Substitutions in a nanobody modelled against a VRR-NUC domain-containing protein

Target, a VRR-NUC domain-containing protein: MTYAKRVDLNHQEVVKTLRLLGASVFDASRMGLGFPDLVVGYKQKTVLVEIKSSEQKKFTQAQLKFMENWNGSTVIRINDVEGAIRLIKVLDM

Starting nanobody, numbered sequentially like the target: DVQLVESGGGLVQPGGSLRLSCAASESNLSNYDMAWYRQGPGEQRELVAVIWTDGRTNYADSVKGRFTISRDNAKNMVYLLMSNLRPEDTAVYYCNRLTLGPWGQGTQVTVSS

The predicted pose of the binder on its target:
Amino acid sequence: MTYAKRVDLNHQEVVKTLRLLGASVFDASRMGLGFPDLVVGYKQKTVLVEIKSSEQKKFTQAQLKFMENWNGSTVIRINDVEGAIRLIKVLDM
Amino acid sequence: DVQLVESGGGLVQPGGSLRLSCAASESNLSNYDMAWYRQGPGEQRELVAVIWTDGRTNYADSVKGRFTISRDNAKNMVYLLMSNLRPEDTAVYYCNRLTLGPWGQGTQVTVSS
């Protein structure tokens, strides 16, 4: 499917960018149950990250339920390589 | 796309205060983590303050104790209250949905005696 293929390429570029910037990235996108796409480690911080393209800005109902029940750090949303760069700035705070 | 409009900047003396505002016309900002960034002359944009959807806040070390980020969900507004301003706070200030979306035009803050 064209949309699924485009999301896969964006996903790959985001992961690549995060790793190039020095983050550890665990791809959790096959976990299901609304669990976010990535677990990202950087400078002793760990965050959950959801990758959404600009055309798919809405969370699924499963993702919303996960986030409502999550008591850790807020799930951070990114949609492209620039978002990955900004995420590192967030983790550097 | 969400359009964010920053306002409230200006010229102020060292030690002064300003309140910046961030408005959106087409999106409910309460659903997003929100941030203020700034960009000084010849510098990269730097993250200044974050307000998370659960209400927690974080600040860059350079502004802790002087700046306060807040939101008013009923008005769909995000604010940055800047106190005890210093010349190094001179920058264009941008609000953003933290890691998402394009940059607006920003609002210029100039701190000069």

All structures here were computed rather than measured, as was every verdict on whether a change strengthened or weakened binding.

The first design made the substitution V50I in the nanobody's CDR2, where valine rested against target M93. Assessed against the target, it showed a predicted gain in affinity. Isoleucine kept M93 and also reached V90 on the target's helix, so one extra carbon probably filled out this hydrophobic patch. V50I became the current lead.

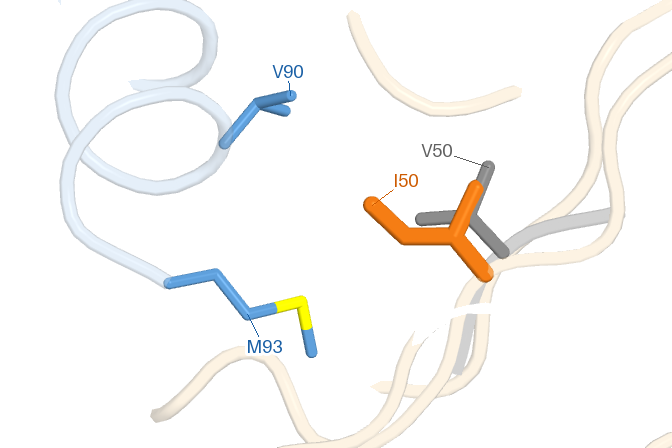
V50I beside target V90 and M93, with the old side chain gray, the new one orange and target residues blue. In every panel, a dashed line is a polar contact in that particular model; the description keeps to bonds found in a majority of the models.

Next came L98M+L100Y in CDR3. L98 lay against target V90, while L100 touched R77 and I78 and hydrogen bonded to R86 through its backbone. The predicted binding outlook was strongly negative. The nanobody adopted another pose, with M98 on target K89 and Y100 on V81, E82 and I85. The original site may not have accommodated the new side chains, but either could have been responsible.

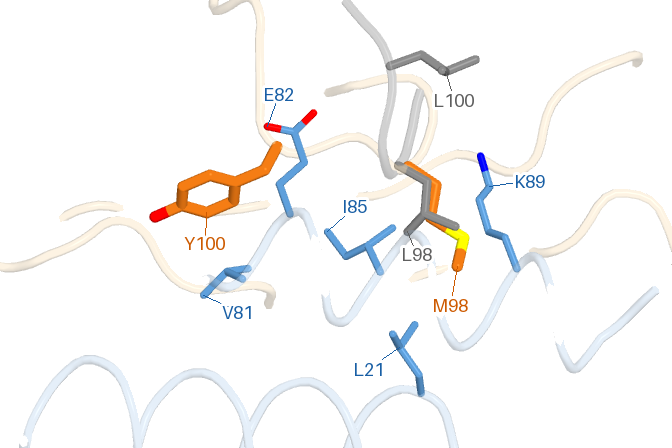
L98M+L100Y, old and new binders overlaid, with target L21, V81, E82, I85 and K89.

L100S replaced only the leucine that sat on target R77 and I78. Binding was evaluated computationally, and the substitution hurt it badly. Serine merely grazed target E55, N79 and R86, and binder T99 came off I76. New hydrogen bonds to R86 formed elsewhere, but apparently could not make up for the lost packing.

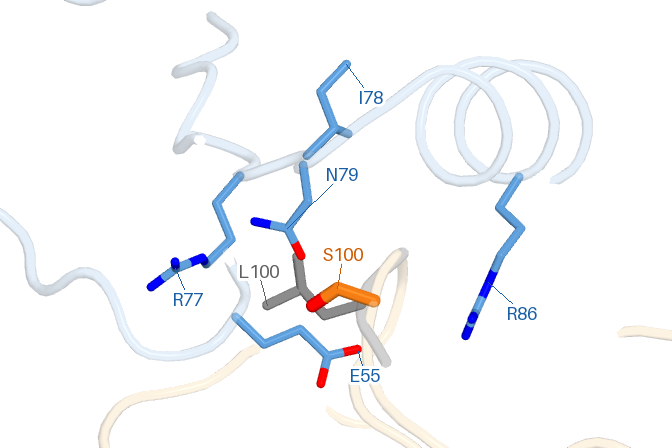
L100S with target E55, R77, I78, N79 and R86.

D33N+T99S paired CDR1 with CDR3. D33 hardly reached target T74, whereas T99 nestled against I76, R86 and L87 and hydrogen bonded to the R77 backbone. This variant showed a large loss in predicted affinity, and no reliable pose emerged. Threonine's missing methyl was a plausible suspect, though this design could not separate the two changes.

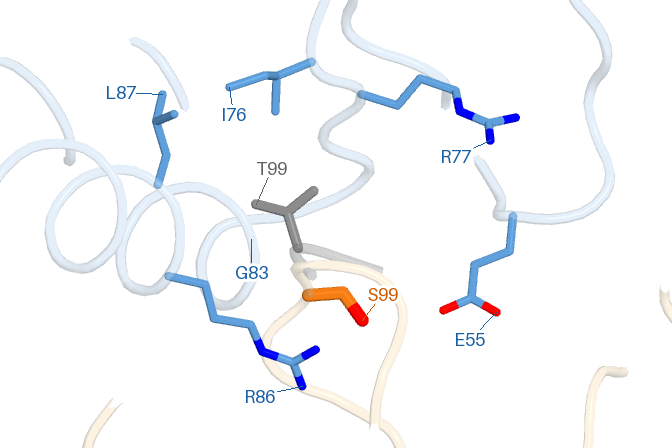
T99S overlaid on the earlier design's pose, with target E55, I76, R77, G83, R86 and L87.

W52F+T53R altered CDR2, where W52 covered target I76 and V90 and T53 only brushed T74. The modelled outlook for binding was very poor, with no dependable placement on the target. A smaller ring may have covered the hydrophobic surface less well, or the long, charged arginine may have been hard to fit. V50I remained the current lead.

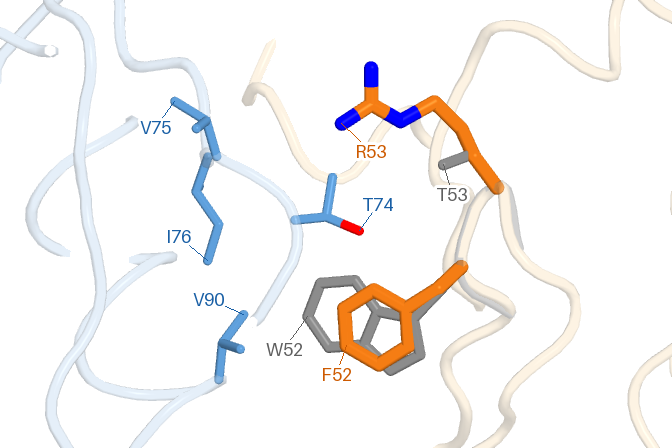
W52F+T53R overlaid on the earlier design's pose, with target T74, V75, I76 and V90.

D33H+L100E replaced the aspartate at the fringe of target T74 and the leucine on R77 and I78. On evaluation, the pair helped predicted binding. H33 lay on target T74 and I76, hydrogen bonding to T74 and the V75 backbone. E100 packed against E55, R77 and N79, with a salt bridge to R77 and a hydrogen bond to N79. Binder W52, N58 and R97 also gained contacts, while R45, L47 and N96 lost some. Both new residues seemed to combine packing with polar bonds, so neither could take sole credit. Both were carried into the current lead.

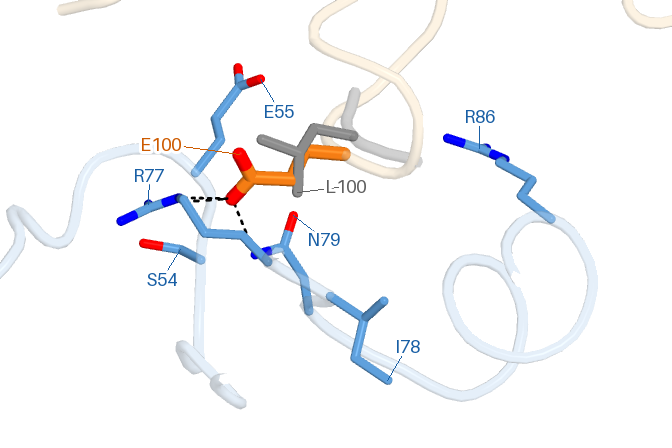
L100E with target S54, E55, R77, I78, N79 and R86.

H33N then exchanged the histidine engaging target T74, V75 and I76. The result was a computed loss in affinity. Asparagine only skimmed those residues, and binder I50 and W52 lost contact with target V90 and T74, respectively. Being polar was apparently not enough here: the ring probably supplied the reach and packing that held the hydrogen bonds in place.

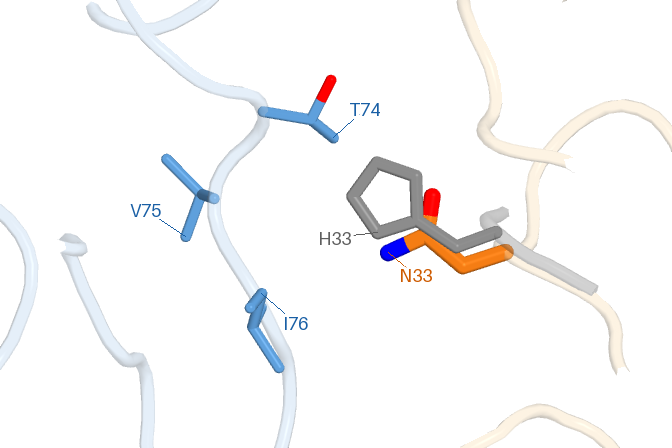
H33N with target T74, V75 and I76.

I50W put a large aromatic where isoleucine touched target V90 and M93. Its predicted binding outlook was sharply negative. Tryptophan met the same two residues, but binder W52 lost V90, N58 lost M93, and R97 lost its hydrogen bond to the E55 backbone, despite some gains elsewhere. The patch seemed to have room for one carbon more than valine, while a double ring displaced its neighbors.

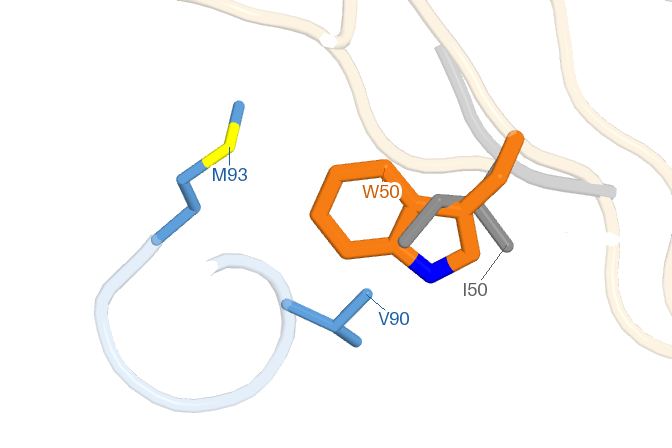
I50W with target V90 and M93.

N96R changed a CDR3 residue that by now scarcely touched target R86. In the computed evaluation, it hurt binding severely. The pose shifted, leaving R96 in marginal contact with target E82. A long, positive side chain near R86 plausibly brought both crowding and repulsion.

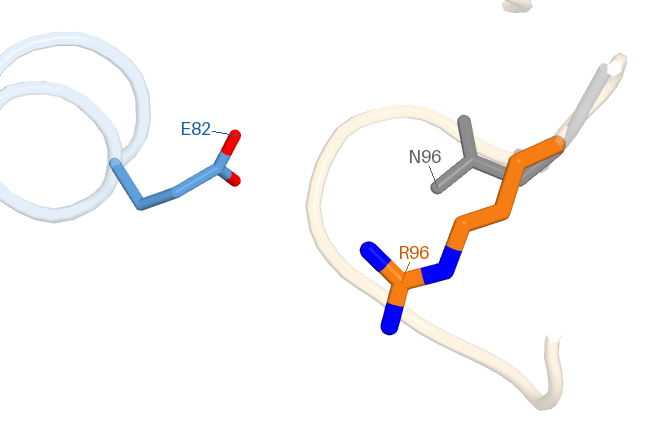
N96R, old and new binders overlaid, with target E82.

E100K reversed the charge of the residue paired with target R77 and hydrogen bonded to N79. Predicted affinity for the target fell steeply, and no trustworthy pose was found. Lysine would have put a positive charge next to R77 and R86. Since neutral leucine had been tolerated and serine had not, the position seemed to need some bulk, with negative charge welcome and positive charge disfavored.

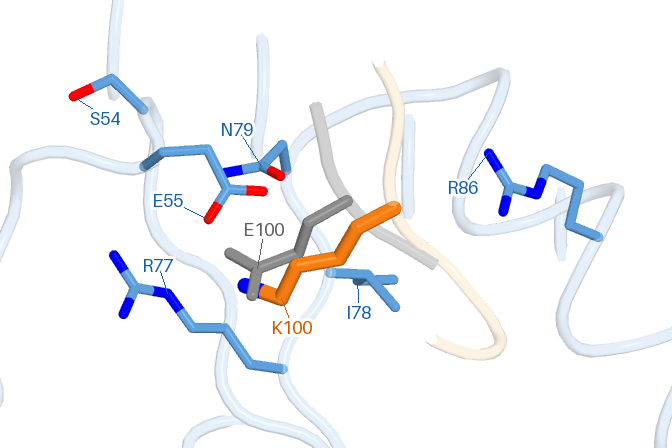
E100K with target S54, E55, R77, I78, N79 and R86.

N31L changed a CDR1 asparagine in glancing contact with target F59 and L64. The modelled binding outlook was positive. Leucine settled against L64 on a target helix, and the nanobody's N-terminus engaged target Q56, with D1 and V2 packing there and V2 adding a backbone hydrogen bond. A nonpolar side chain probably suited this greasy spot better than an amide. N31L joined the current lead.

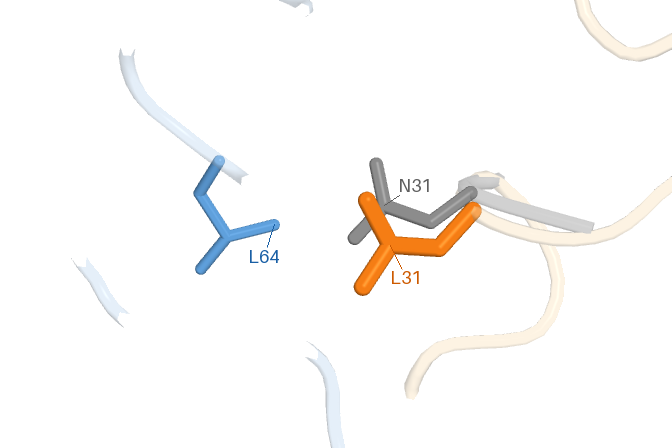
N31L with target L64.

Y59R+T99Q replaced a binder CDR2 tyrosine that only just reached target M93, along with the threonine seated among I76, R86 and L87. Evaluation predicted that the pair hurt binding greatly, and it yielded no credible pose. Glutamine may have been too long and polar for threonine's niche, but the arginine could also have contributed.

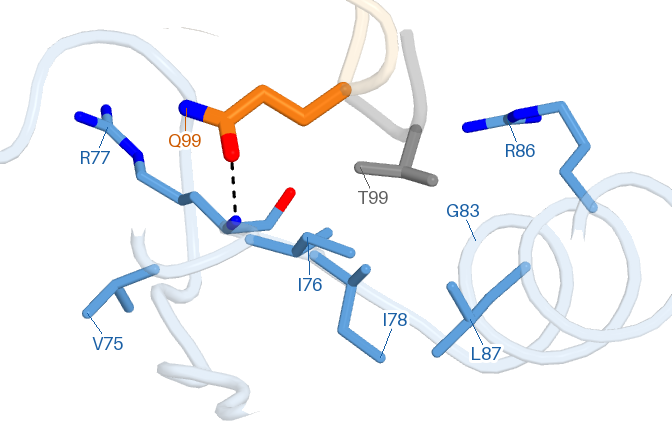
T99Q with target V75, I76, R77, I78, G83, R86 and L87.

N96D placed an acid where asparagine lightly touched target R86. Against the target, the variant showed a predicted loss in affinity. D96 did form a salt bridge with R86, and binder residues 98 to 100 gained contacts, but D1 and V2 lost theirs with target Q56 and E55. The salt bridge may have pulled the nanobody into a less favorable seating. Neither charge tried here improved on asparagine.

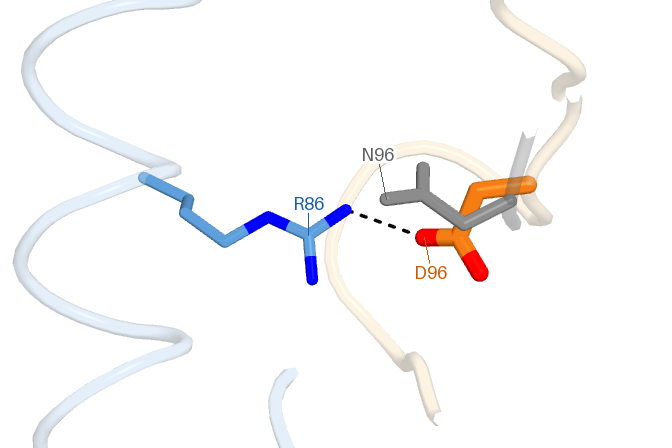
N96D with target R86.

Y32E replaced the CDR1 tyrosine lying against target F59 and R77. Here the computed outlook for binding was decidedly negative. Glutamate formed a salt bridge with R77 but gave up the packing, and the N-terminal contacts disappeared again, though hydrogen bonds to target R86 and K89 appeared. An ion pair seemed a poor exchange for a ring that could lie against both a phenylalanine and an arginine.

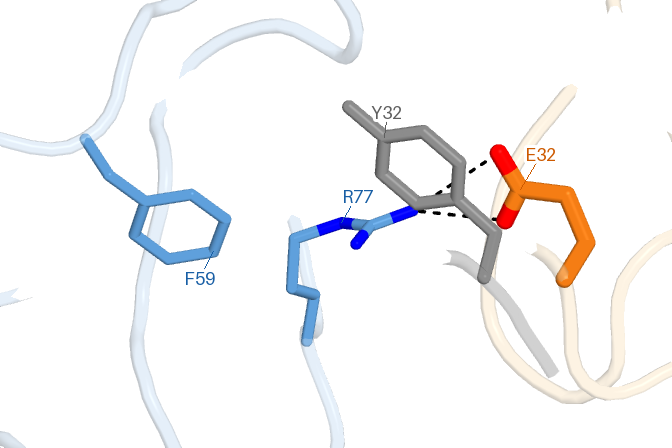
Y32E with target F59 and R77.

L98H+P102L changed two CDR3 residues, the leucine on target V90 and a proline at the edge of E55. Binding was evaluated in the model and suffered heavily, with no well-defined pose. Histidine may have been too polar for the V90 patch, or removing proline may have loosened the loop, and the two effects could not be told apart.

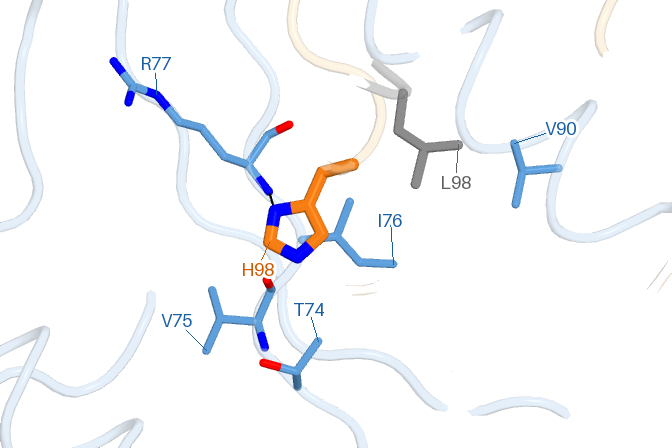
L98H with target T74, V75, I76, R77 and V90.

Y32G removed the side chain resting on target F59 and R77. The variant showed a loss in predicted affinity, though a smaller one than Y32E. Glycine kept no consistent target contact, and binder V2 let go of E55 and Q56. Both results pointed to the value of the ring, but the contacts did not explain why glutamate fared worse than no side chain at all.

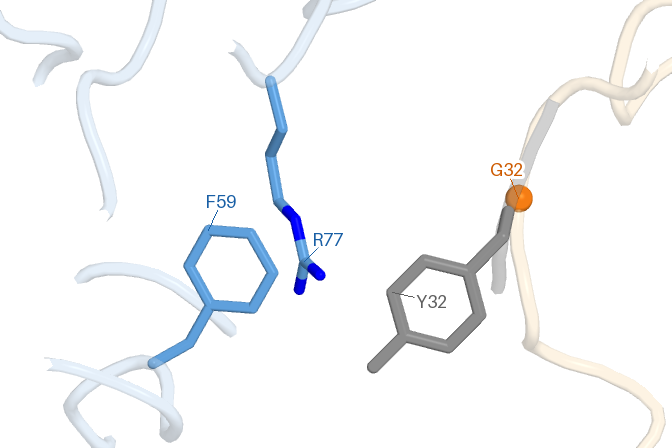
Y32G with target F59 and R77.

T99S, on its own, trimmed the threonine that touched target I76, R86 and L87 and bonded to the R77 backbone. The predicted binding outlook was strongly negative. Serine kept a hydroxyl yet made only faint contacts around the pocket, and the N-terminal contacts were lost. The methyl probably both filled the niche and oriented the hydroxyl. Its removal might also have accounted for the earlier D33N+T99S result.

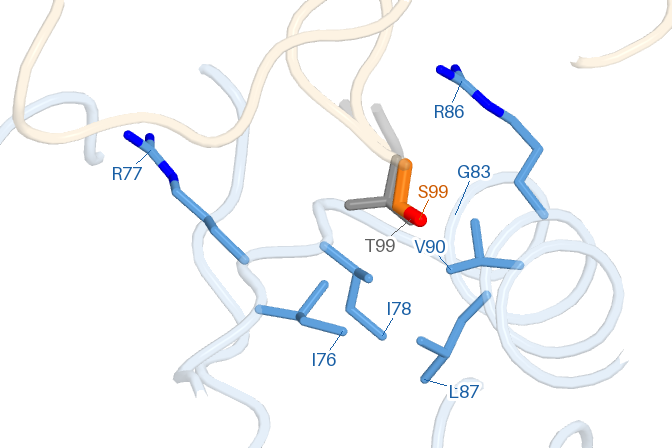
T99S with target I76, R77, I78, G83, R86, L87 and V90.

The best design overall was N31L+D33H+V50I+L100E, which was predicted to bind far better than the start, with a confidently modelled interface.

Final sequence: DVQLVESGGGLVQPGGSLRLSCAASESNLSLYHMAWYRQGPGEQRELVAIIWTDGRTNYADSVKGRFTISRDNAKNMVYLLMSNLRPEDTAVYYCNRLTEGPWGQGTQVTVSS

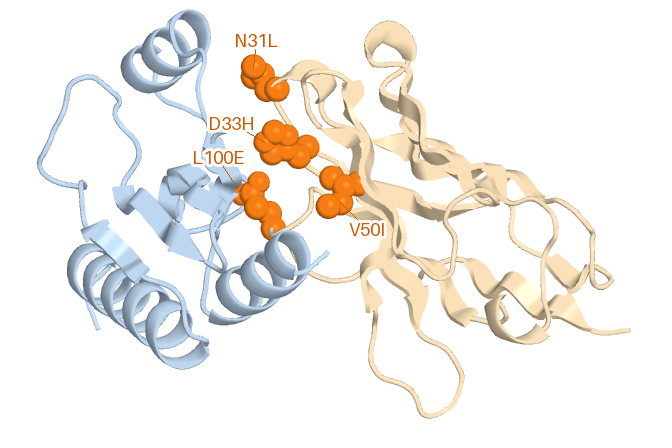
The final complex, with the target pale blue, the binder pale orange and the side chains that differ from the start as orange spheres.

The predictions favored close, size-matched packing on the target's I76, L87, V90 and M93. That meant isoleucine at binder position 50 and threonine at 99, with L47, W52 and L98 covering more of the surface, although those three were never changed alone. In CDR1 they favored leucine at 31 for target L64, an aromatic ring at 32 for F59 and R77, and histidine at 33 for the T74 to I76 stretch. Beside target R77, N79 and R86, they favored glutamate at 100 and a neutral asparagine at 96, with the backbone of 100 and 101 hydrogen bonding to R86.

They argued against positive charge at 96 or 100, a bulky ring at 50, and smaller side chains at 32, 33, 99 or 100. They also cautioned against pursuing salt bridges for their own sake, since those formed from 32 and 96 came with lost contacts and weaker predicted binding.